Scientist: This site asks for several kinds of chemistry at once. The target, a DUF3168 domain-containing protein from Nocardiopsis, offers strands lined with valines, a tryptophan, a cluster of histidines and arginine, and scattered acids. A nanobody has to cover the greasy parts without leaving the polar ones unpaired. These are the sequences to start from.

Target: MASAAWPLQQAIYQRLAGDTELTAITGVHDEVPEAATYPHVLIGEVVEEPDDSHDNQGLTVAFVLHIWSKYRGYGEIGRILAHLDRLLDRRPLTVDGFELVAIFREHHRMLRDPDPTIRHCPVRYRVWLNKER

Starting nanobody: DVQLVESGGGVVQPGGSLRLSCVASGYSISNFDMGWYRQAPGKEREKVAHIYSRGGAIYADSAKGRFTISRDESKNTVYLQMNSLRPEDTAAYYCRALNVWTFEEYWGQGTLVTVSS

Colleague: One caution applies throughout: none of these nanobodies has been made or assayed, and both the structures and the binding outcomes are computed. In the starting model, the binder's CDR2 lies near the target's V32, L42 and E45, its CDR3 reaches V47, A62 and the H107–R109 stretch, and its framework residues sit by D113 to P116.

Scientist: Take Y52L in CDR2 together with F103M in CDR3. Which word fits this variant's predicted binding, stronger or weaker?

Colleague: Weaker, and by a large margin in the predictions, so the starting design remains the baseline. Binder Y52 packs on the target's V32, L42 and H66 and hydrogen-bonds to W68. Binder F103 covers V64, H107, H108, R109, P122, V123 and R124, and its backbone bonds to R109. The variant has no reliable modelled pose, so its new contacts can't be read. Leucine can't make tyrosine's side-chain hydrogen bond, which may be part of the loss, but the two edits aren't separated.

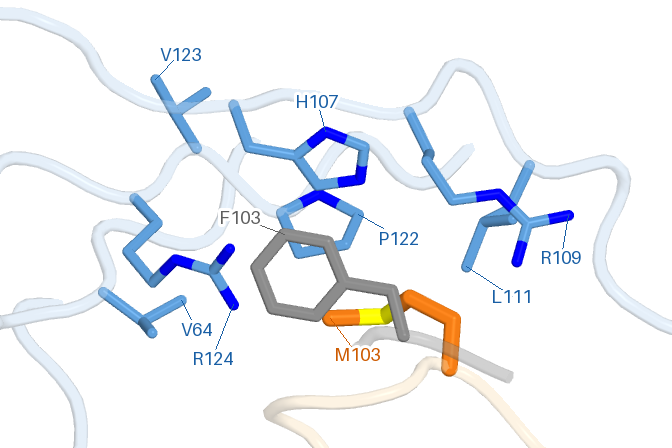
F103M, with the old binder side chain in gray, the new one in orange, and target residues including V64, H107, R109 and P122 in blue. Only one of the repeated predictions is pictured each time, with dashes for its possible hydrogen bonds; the description keeps to bonds found in a majority of the models.

Scientist: Now S53M alone, also in CDR2. How would you describe its impact on predicted binding?

Colleague: Negative, most likely; it is predicted to bind less well, and the baseline stays. Binder S53 hydrogen-bonds to the target's E45, whereas M53 only packs against it. The probable reason is polarity: methionine's nonpolar side chain is a poor partner for an acid. With a single edit, the drop belongs to S53M.

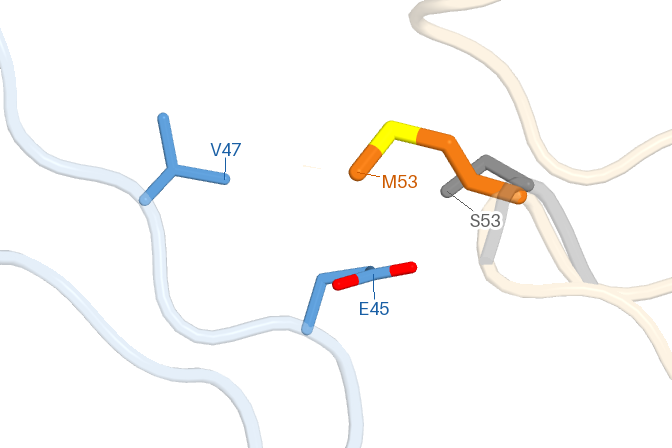
S53M beside the target's E45 and V47.

Scientist: D33N in CDR1 plus I58Y in CDR2. Would swapping the baseline for this variant improve our predicted hit?

Colleague: Yes, a predicted improvement, and this variant becomes the baseline. Binder D33 only grazes the target's H66, while N33 hydrogen-bonds to E45. I58 has just light contact with V32, A36, Y38 and H40; Y58 packs on A36 and Y38 and hydrogen-bonds to Y38. Elsewhere, binder K47 and R96 gain salt bridges with D113, though K47 gives up its packing on W68. Removing a negative charge near E45 plausibly helps, but the edits share the credit.

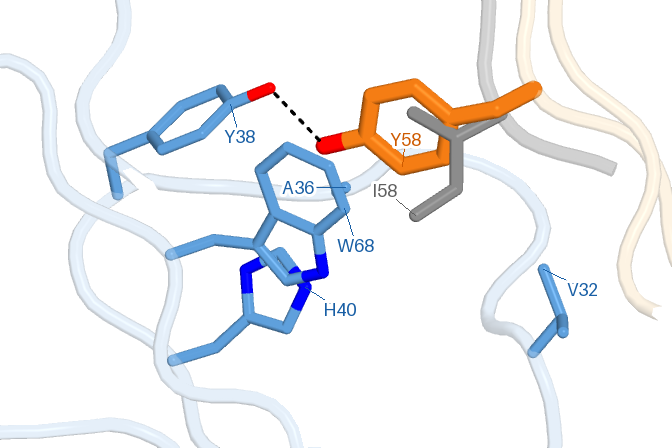
I58Y among the target's V32, A36, Y38, H40 and W68.

Scientist: Y52G and S53N, neighbors in CDR2. Does this pair weaken predicted binding?

Colleague: Yes, severely, according to the predictions, so the baseline with N33 and Y58 is kept. Y52 still packs on the target's V32, L42 and H66 and bonds to W68, while S53 now has only slight contact with E45. The model can't place the variant dependably. Glycine has no side chain to replace the tyrosine ring, which is a likely cause, though S53N can't be cleared.

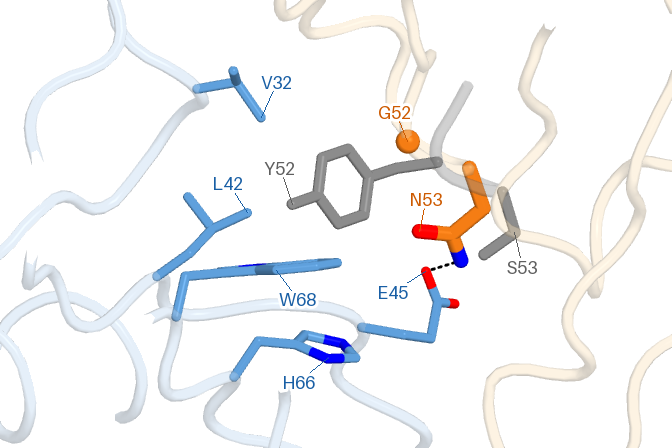
Y52G and S53N near the target's V32, L42, E45, H66 and W68.

Scientist: G55R in CDR2 with F103M in CDR3. Stronger or weaker, as predicted?

Colleague: Weaker, again by a wide predicted margin, and the baseline holds. Binder G55 merely brushes the target's V32. F103 packs on V64, H107, H108, R109 and P122. The variant's pose is too uncertain to show what either new side chain does. These contacts don't explain the result, or say whether the arginine, the methionine or the combination is at fault.

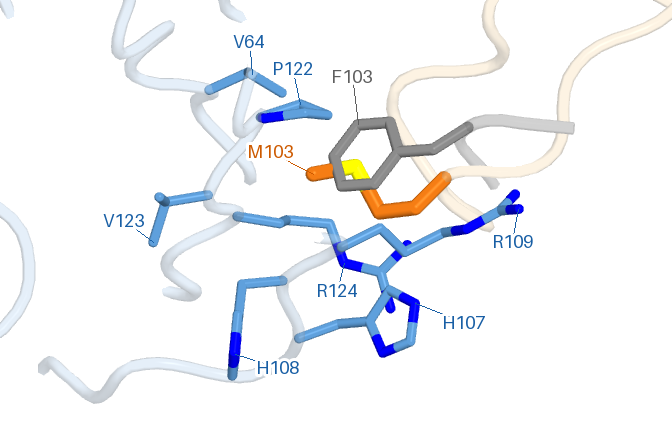
F103M near the target's V64, H107, H108, R109, P122, V123 and R124.

Scientist: Y52M with Y58T, both in CDR2. What impact on predicted binding?

Colleague: Negative, most likely, and strongly so; the baseline is unchanged. This pose can be read. M52 still packs on the target's L42 and H66 but loses V32 and the hydrogen bond to W68. T58 has only glancing contact with V32 and P33, where Y58 packs on A36 and Y38 and bonds to Y38. Binder K47 also loses its salt bridge with D113. Both edits remove an aromatic ring, a likely reason for the loss, but their shares are unknown.

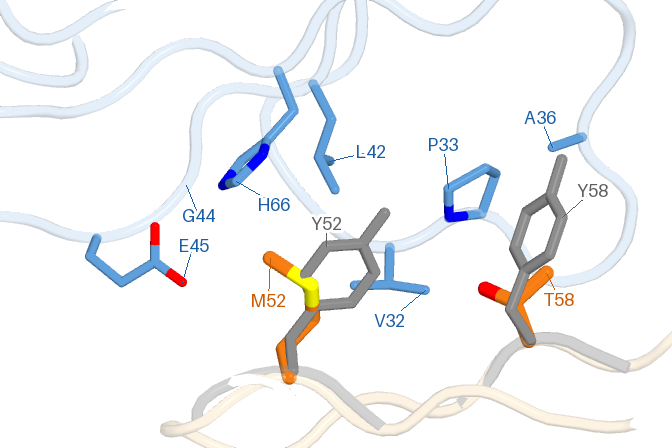
Y52M and Y58T near the target's V32, P33, A36, L42, G44, E45 and H66.

Scientist: F103I and E105I, both in CDR3. Would this variant be a better predicted hit than the baseline?

Colleague: No, a large predicted setback, so it isn't carried forward. F103 packs on the target's V64, H107, H108, R109 and P122, while binder E105 just touches P114. No trustworthy pose shows what the isoleucines do. Isoleucine is smaller than phenylalanine and not aromatic, so it may cover this surface less well, but E105I could also contribute.

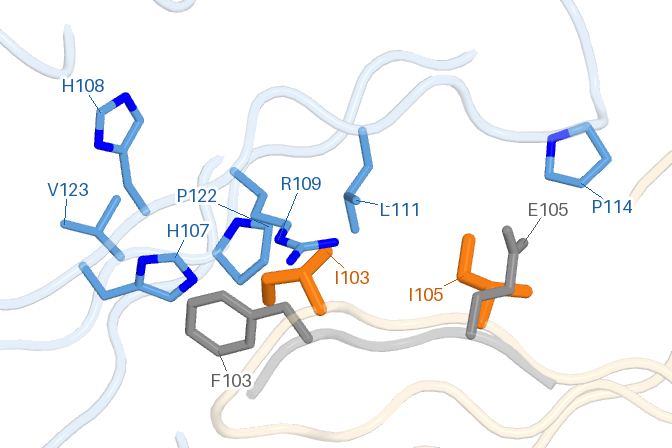
F103I and E105I, laid onto the earlier design's pose, near the target's H107, H108, R109, L111, P114, P122 and V123.

Scientist: Y52W in CDR2 with W101S in CDR3. Does that weaken binding in the predictions?

Colleague: Yes, by a large predicted margin, and the baseline stays. Binder W101 packs on the target's E45, V46, V47, A62 and V64, and its backbone hydrogen-bonds to R124. Y52 has its usual contacts with V32, L42, H66 and W68. The variant's placement is unreliable. Serine is small and polar, probably a poor filler for W101's largely greasy surroundings. Whether tryptophan alone would be tolerated at 52 stays open.

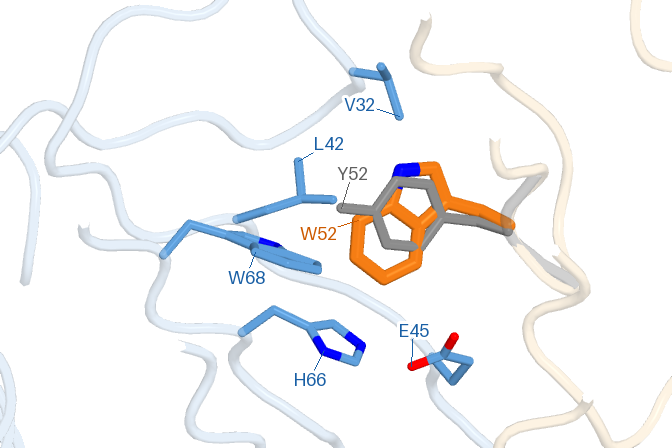
Y52W, laid onto the earlier design's pose, near the target's V32, L42, E45, H66 and W68.

Scientist: F103S and E104D, adjacent in CDR3. Pick the word for predicted binding: stronger or weaker?

Colleague: Weaker, by a lot, as computed; the baseline remains. F103 packs on the target's V64, H107, H108, R109 and P122, whereas binder E104 has no lasting target contact. The variant yields no dependable pose. Aspartate keeps glutamate's charge, so suspicion falls more on F103S, which swaps a large aromatic for a small polar side chain. That is an inference, since the edits came together.

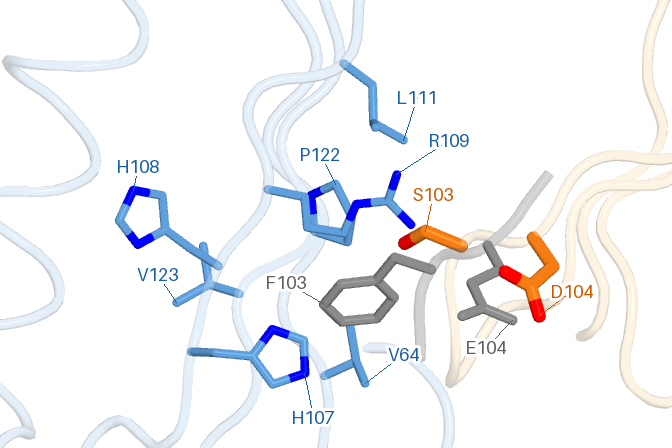
F103S and E104D near the target's V64, H107, H108, R109, L111, P122 and V123.

Scientist: W101A and F103D, again in CDR3. How would you describe the predicted impact?

Colleague: Negative, most likely, and large, so nothing changes in the baseline. W101 packs on the target's E45, V46, V47, A62 and V64, with a backbone bond to R124; F103 packs on V64, H107, H108, R109 and P122. The model gives no firm pose for the replacements. Losing two bulky aromatics at once is a plausible reason, but nothing here divides the blame.

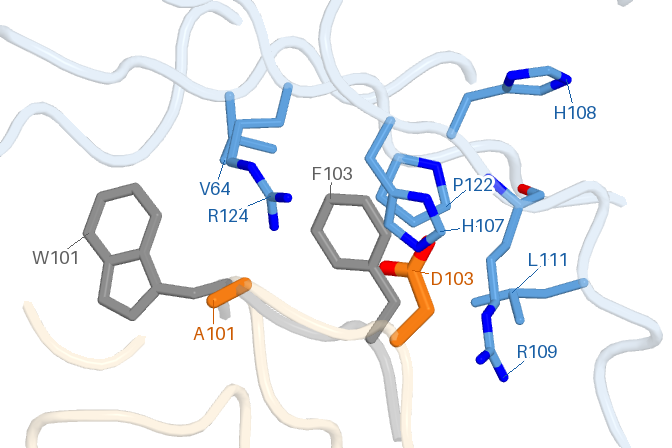
F103D and W101A, laid onto the earlier design's pose, near the target's V64, H107, H108, R109, L111, P122 and R124.

Scientist: N33L in CDR1 with Y52A in CDR2. Would this swap improve the predicted hit?

Colleague: No, a large setback in the predictions, and the baseline is retained. Binder N33 hydrogen-bonds to the target's E45; Y52 packs on V32, L42 and H66 and bonds to W68. The new contacts can't be judged, because the pose isn't reliable. Alanine is far smaller than tyrosine and can't make its side-chain hydrogen bond, which may account for much of the loss. N33L isn't tested separately.

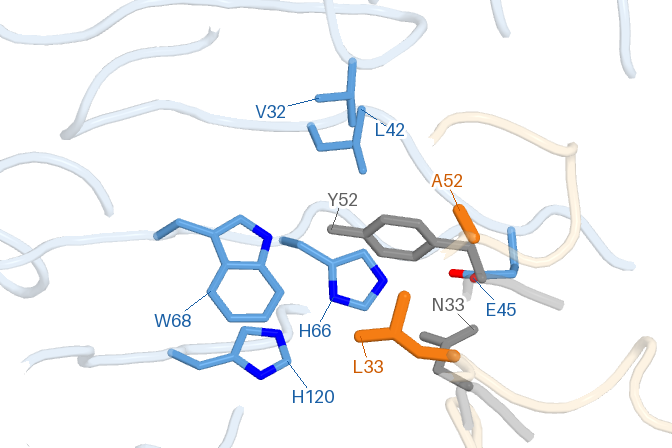
Y52A and N33L near the target's V32, L42, E45, H66, W68 and H120.

Scientist: N33L again, this time with F103M. Does the pair weaken predicted binding?

Colleague: No, it strengthens it, by a large predicted margin, and this variant becomes the baseline. L33 gives up the bond to the target's E45 and packs on W68 instead. M103 keeps H107, H108, R109 and P122, loses V64, and adds V123 and a backbone hydrogen bond to R109. Binder W101 also gains packing on F63 and R124. A nonpolar leucine plausibly suits W68. Credit is shared, and since each edit also appears in a losing pair, its partners seem to matter.

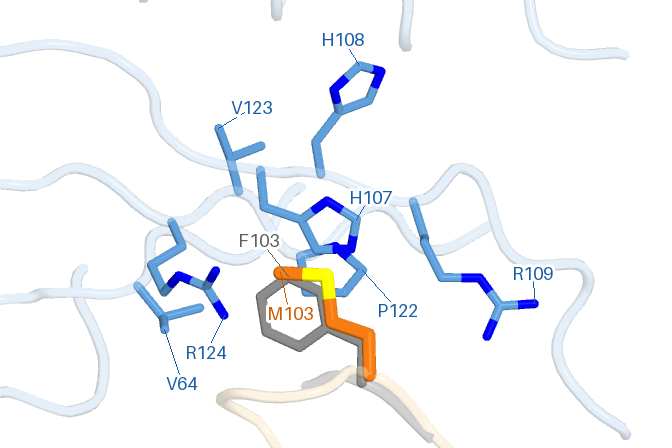
F103M near the target's V64, H107, H108, R109, P122, V123 and R124.

Scientist: L33V in CDR1 with T102R in CDR3. Stronger or weaker, by prediction?

Colleague: Weaker, by a large predicted margin; the baseline with L33 and M103 stays. L33 packs on the target's W68, but V33 has only faint contact with E45 and H66. Binder T102 lightly touches H107 and R124, and R102 finds no lasting partner. Valine is smaller than leucine, which may be why W68 is lost. T102R could still share the blame.

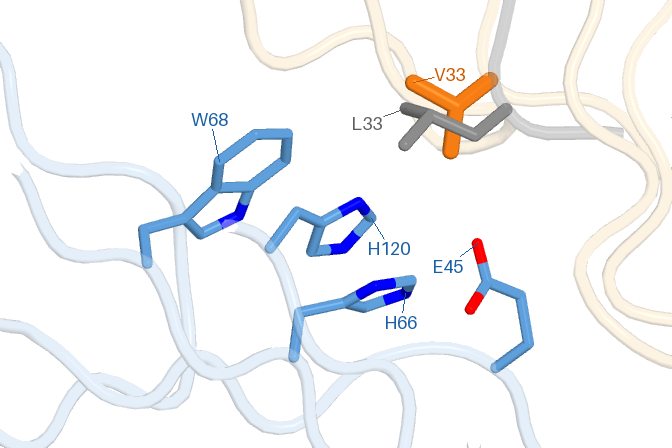
L33V near the target's E45, H66, W68 and H120.

Scientist: G55R in CDR2, by itself. What impact on predicted binding?

Colleague: Positive, most likely: binding is predicted to improve, and the variant becomes the baseline. G55 has no lasting contact with the target. R55's side chain hydrogen-bonds to Q9 and to the backbone of D30, I43 and G44, and it packs on L42 and G44. A backbone-to-backbone bond with V32 forms too. The likely reason is that arginine brings a long, polar side chain where glycine has none. As the only edit, it earns the credit in this background.

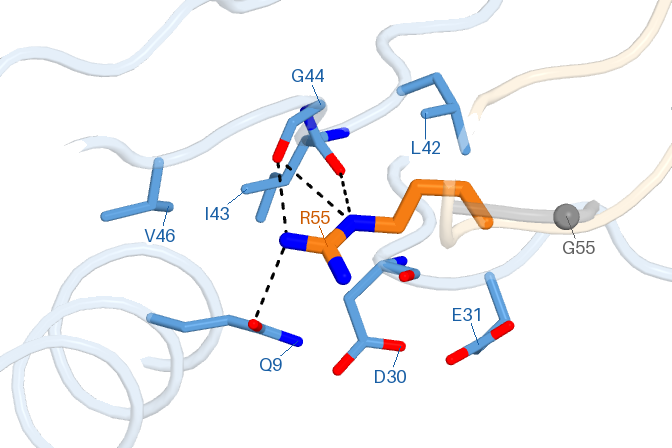
G55R, with the old binder laid onto the new pose, near the target's Q9, D30, E31, L42, I43, G44 and V46.

Scientist: H50D in CDR2 and R96M in CDR3. Would they make a better predicted hit?

Colleague: No, a large predicted setback, so the baseline stands. Binder H50 packs on the target's W68, and R96 packs on P114. The variant's pose is too uncertain to reveal new contacts. One edit adds a negative charge and the other removes a positive one, which may suit a site containing several acids poorly. The edits aren't isolated.

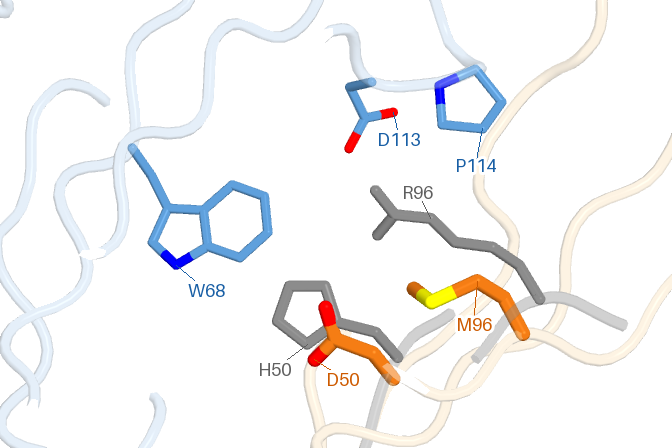
R96M and H50D near the target's W68, D113 and P114.

Scientist: Y52L and R55L, both in CDR2. Does this variant weaken predicted binding?

Colleague: Yes, by a large margin as modelled, and the baseline is kept. L52 only skims the target's V32, L42 and H66 and loses the bond to W68. L55 keeps the backbone bond with V32 and packing on G44, but loses L42, Q9 and the bonds to the backbone of D30, I43 and G44. Binder S53 gains a hydrogen bond to E45, while W101 loses V46. Leucine's side chain can't hydrogen-bond, a likely reason at both positions.

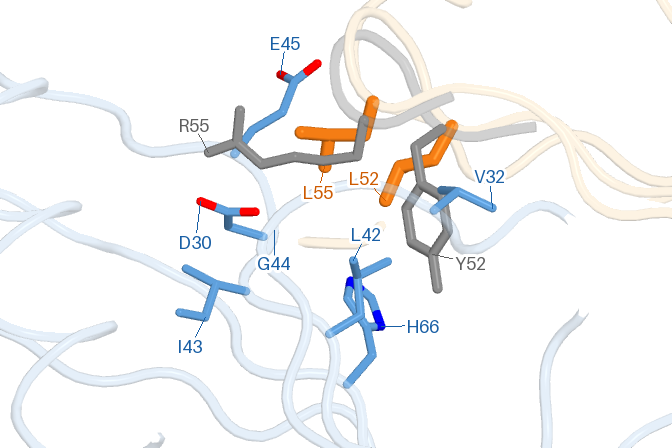
R55L and Y52L near the target's D30, V32, L42, I43, G44, E45 and H66.

Scientist: Y52P and A57W, also in CDR2. Stronger or weaker?

Colleague: Weaker, far weaker in the predictions, so the baseline is unchanged. Y52 packs on the target's V32, L42 and H66 and bonds to W68; binder A57 has only slight contact with V32. The variant can't be placed with confidence. Proline lacks both the aromatic ring and the side-chain hydrogen bond, a plausible cause, though bulky A57W may contribute.

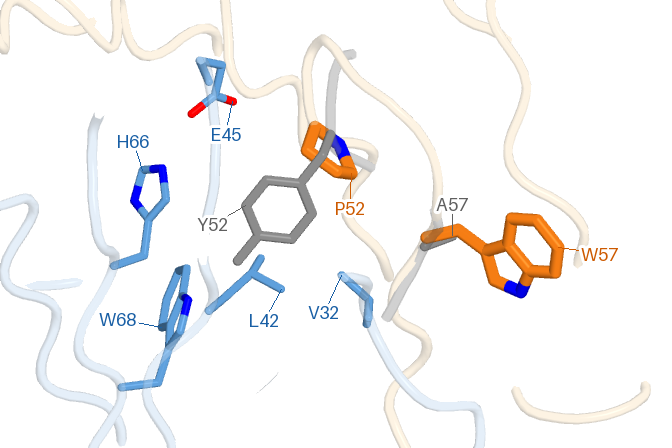
Y52P and A57W near the target's V32, L42, E45, H66 and W68.

Scientist: Which design stands at the end, and what does this target want?

Colleague: The baseline carrying D33L, G55R, I58Y and F103M, predicted to bind far better than the starting design.

Final nanobody: DVQLVESGGGVVQPGGSLRLSCVASGYSISNFLMGWYRQAPGKEREKVAHIYSRRGAYYADSAKGRFTISRDESKNTVYLQMNSLRPEDTAAYYCRALNVWTMEEYWGQGTLVTVSS

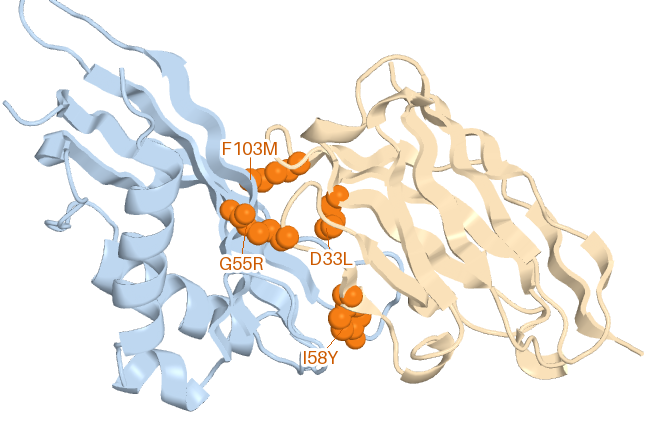
The whole final complex, with the target in pale blue, the binder in pale orange, and the side chains that differ from the start as orange spheres.

Scientist: So which positions carry the interface, and what should each one hold?

Colleague: The predictions favor tyrosine at 52, packing on the target's V32, L42 and H66 and bonding to W68. Leucine, glycine, methionine, tryptophan, alanine and proline all fall far behind there, though always alongside another edit. At 55 they favor arginine, which reaches Q9 and nearby backbone; its gain is isolated, but only in the later background.

At 33, leucine against W68 looks best, with valine doubtful. At 58, tyrosine suits A36 and Y38. At 53, keep the small polar serine near E45; methionine alone is predicted to hurt.

In CDR3, W101 belongs against the greasy strands, and its serine and alanine variants both fail in pairs. Position 103 seems to want a large nonpolar side chain over H107 to R109 and P122. Methionine works there in the final background but not in every pairing, while isoleucine, serine and aspartate all come with large losses.

Finally, keep positive K47 by the target's D113, and be wary of adding negative charge at 50 or removing the positive charge at 96. Those last two were only changed together, so that advice is tentative.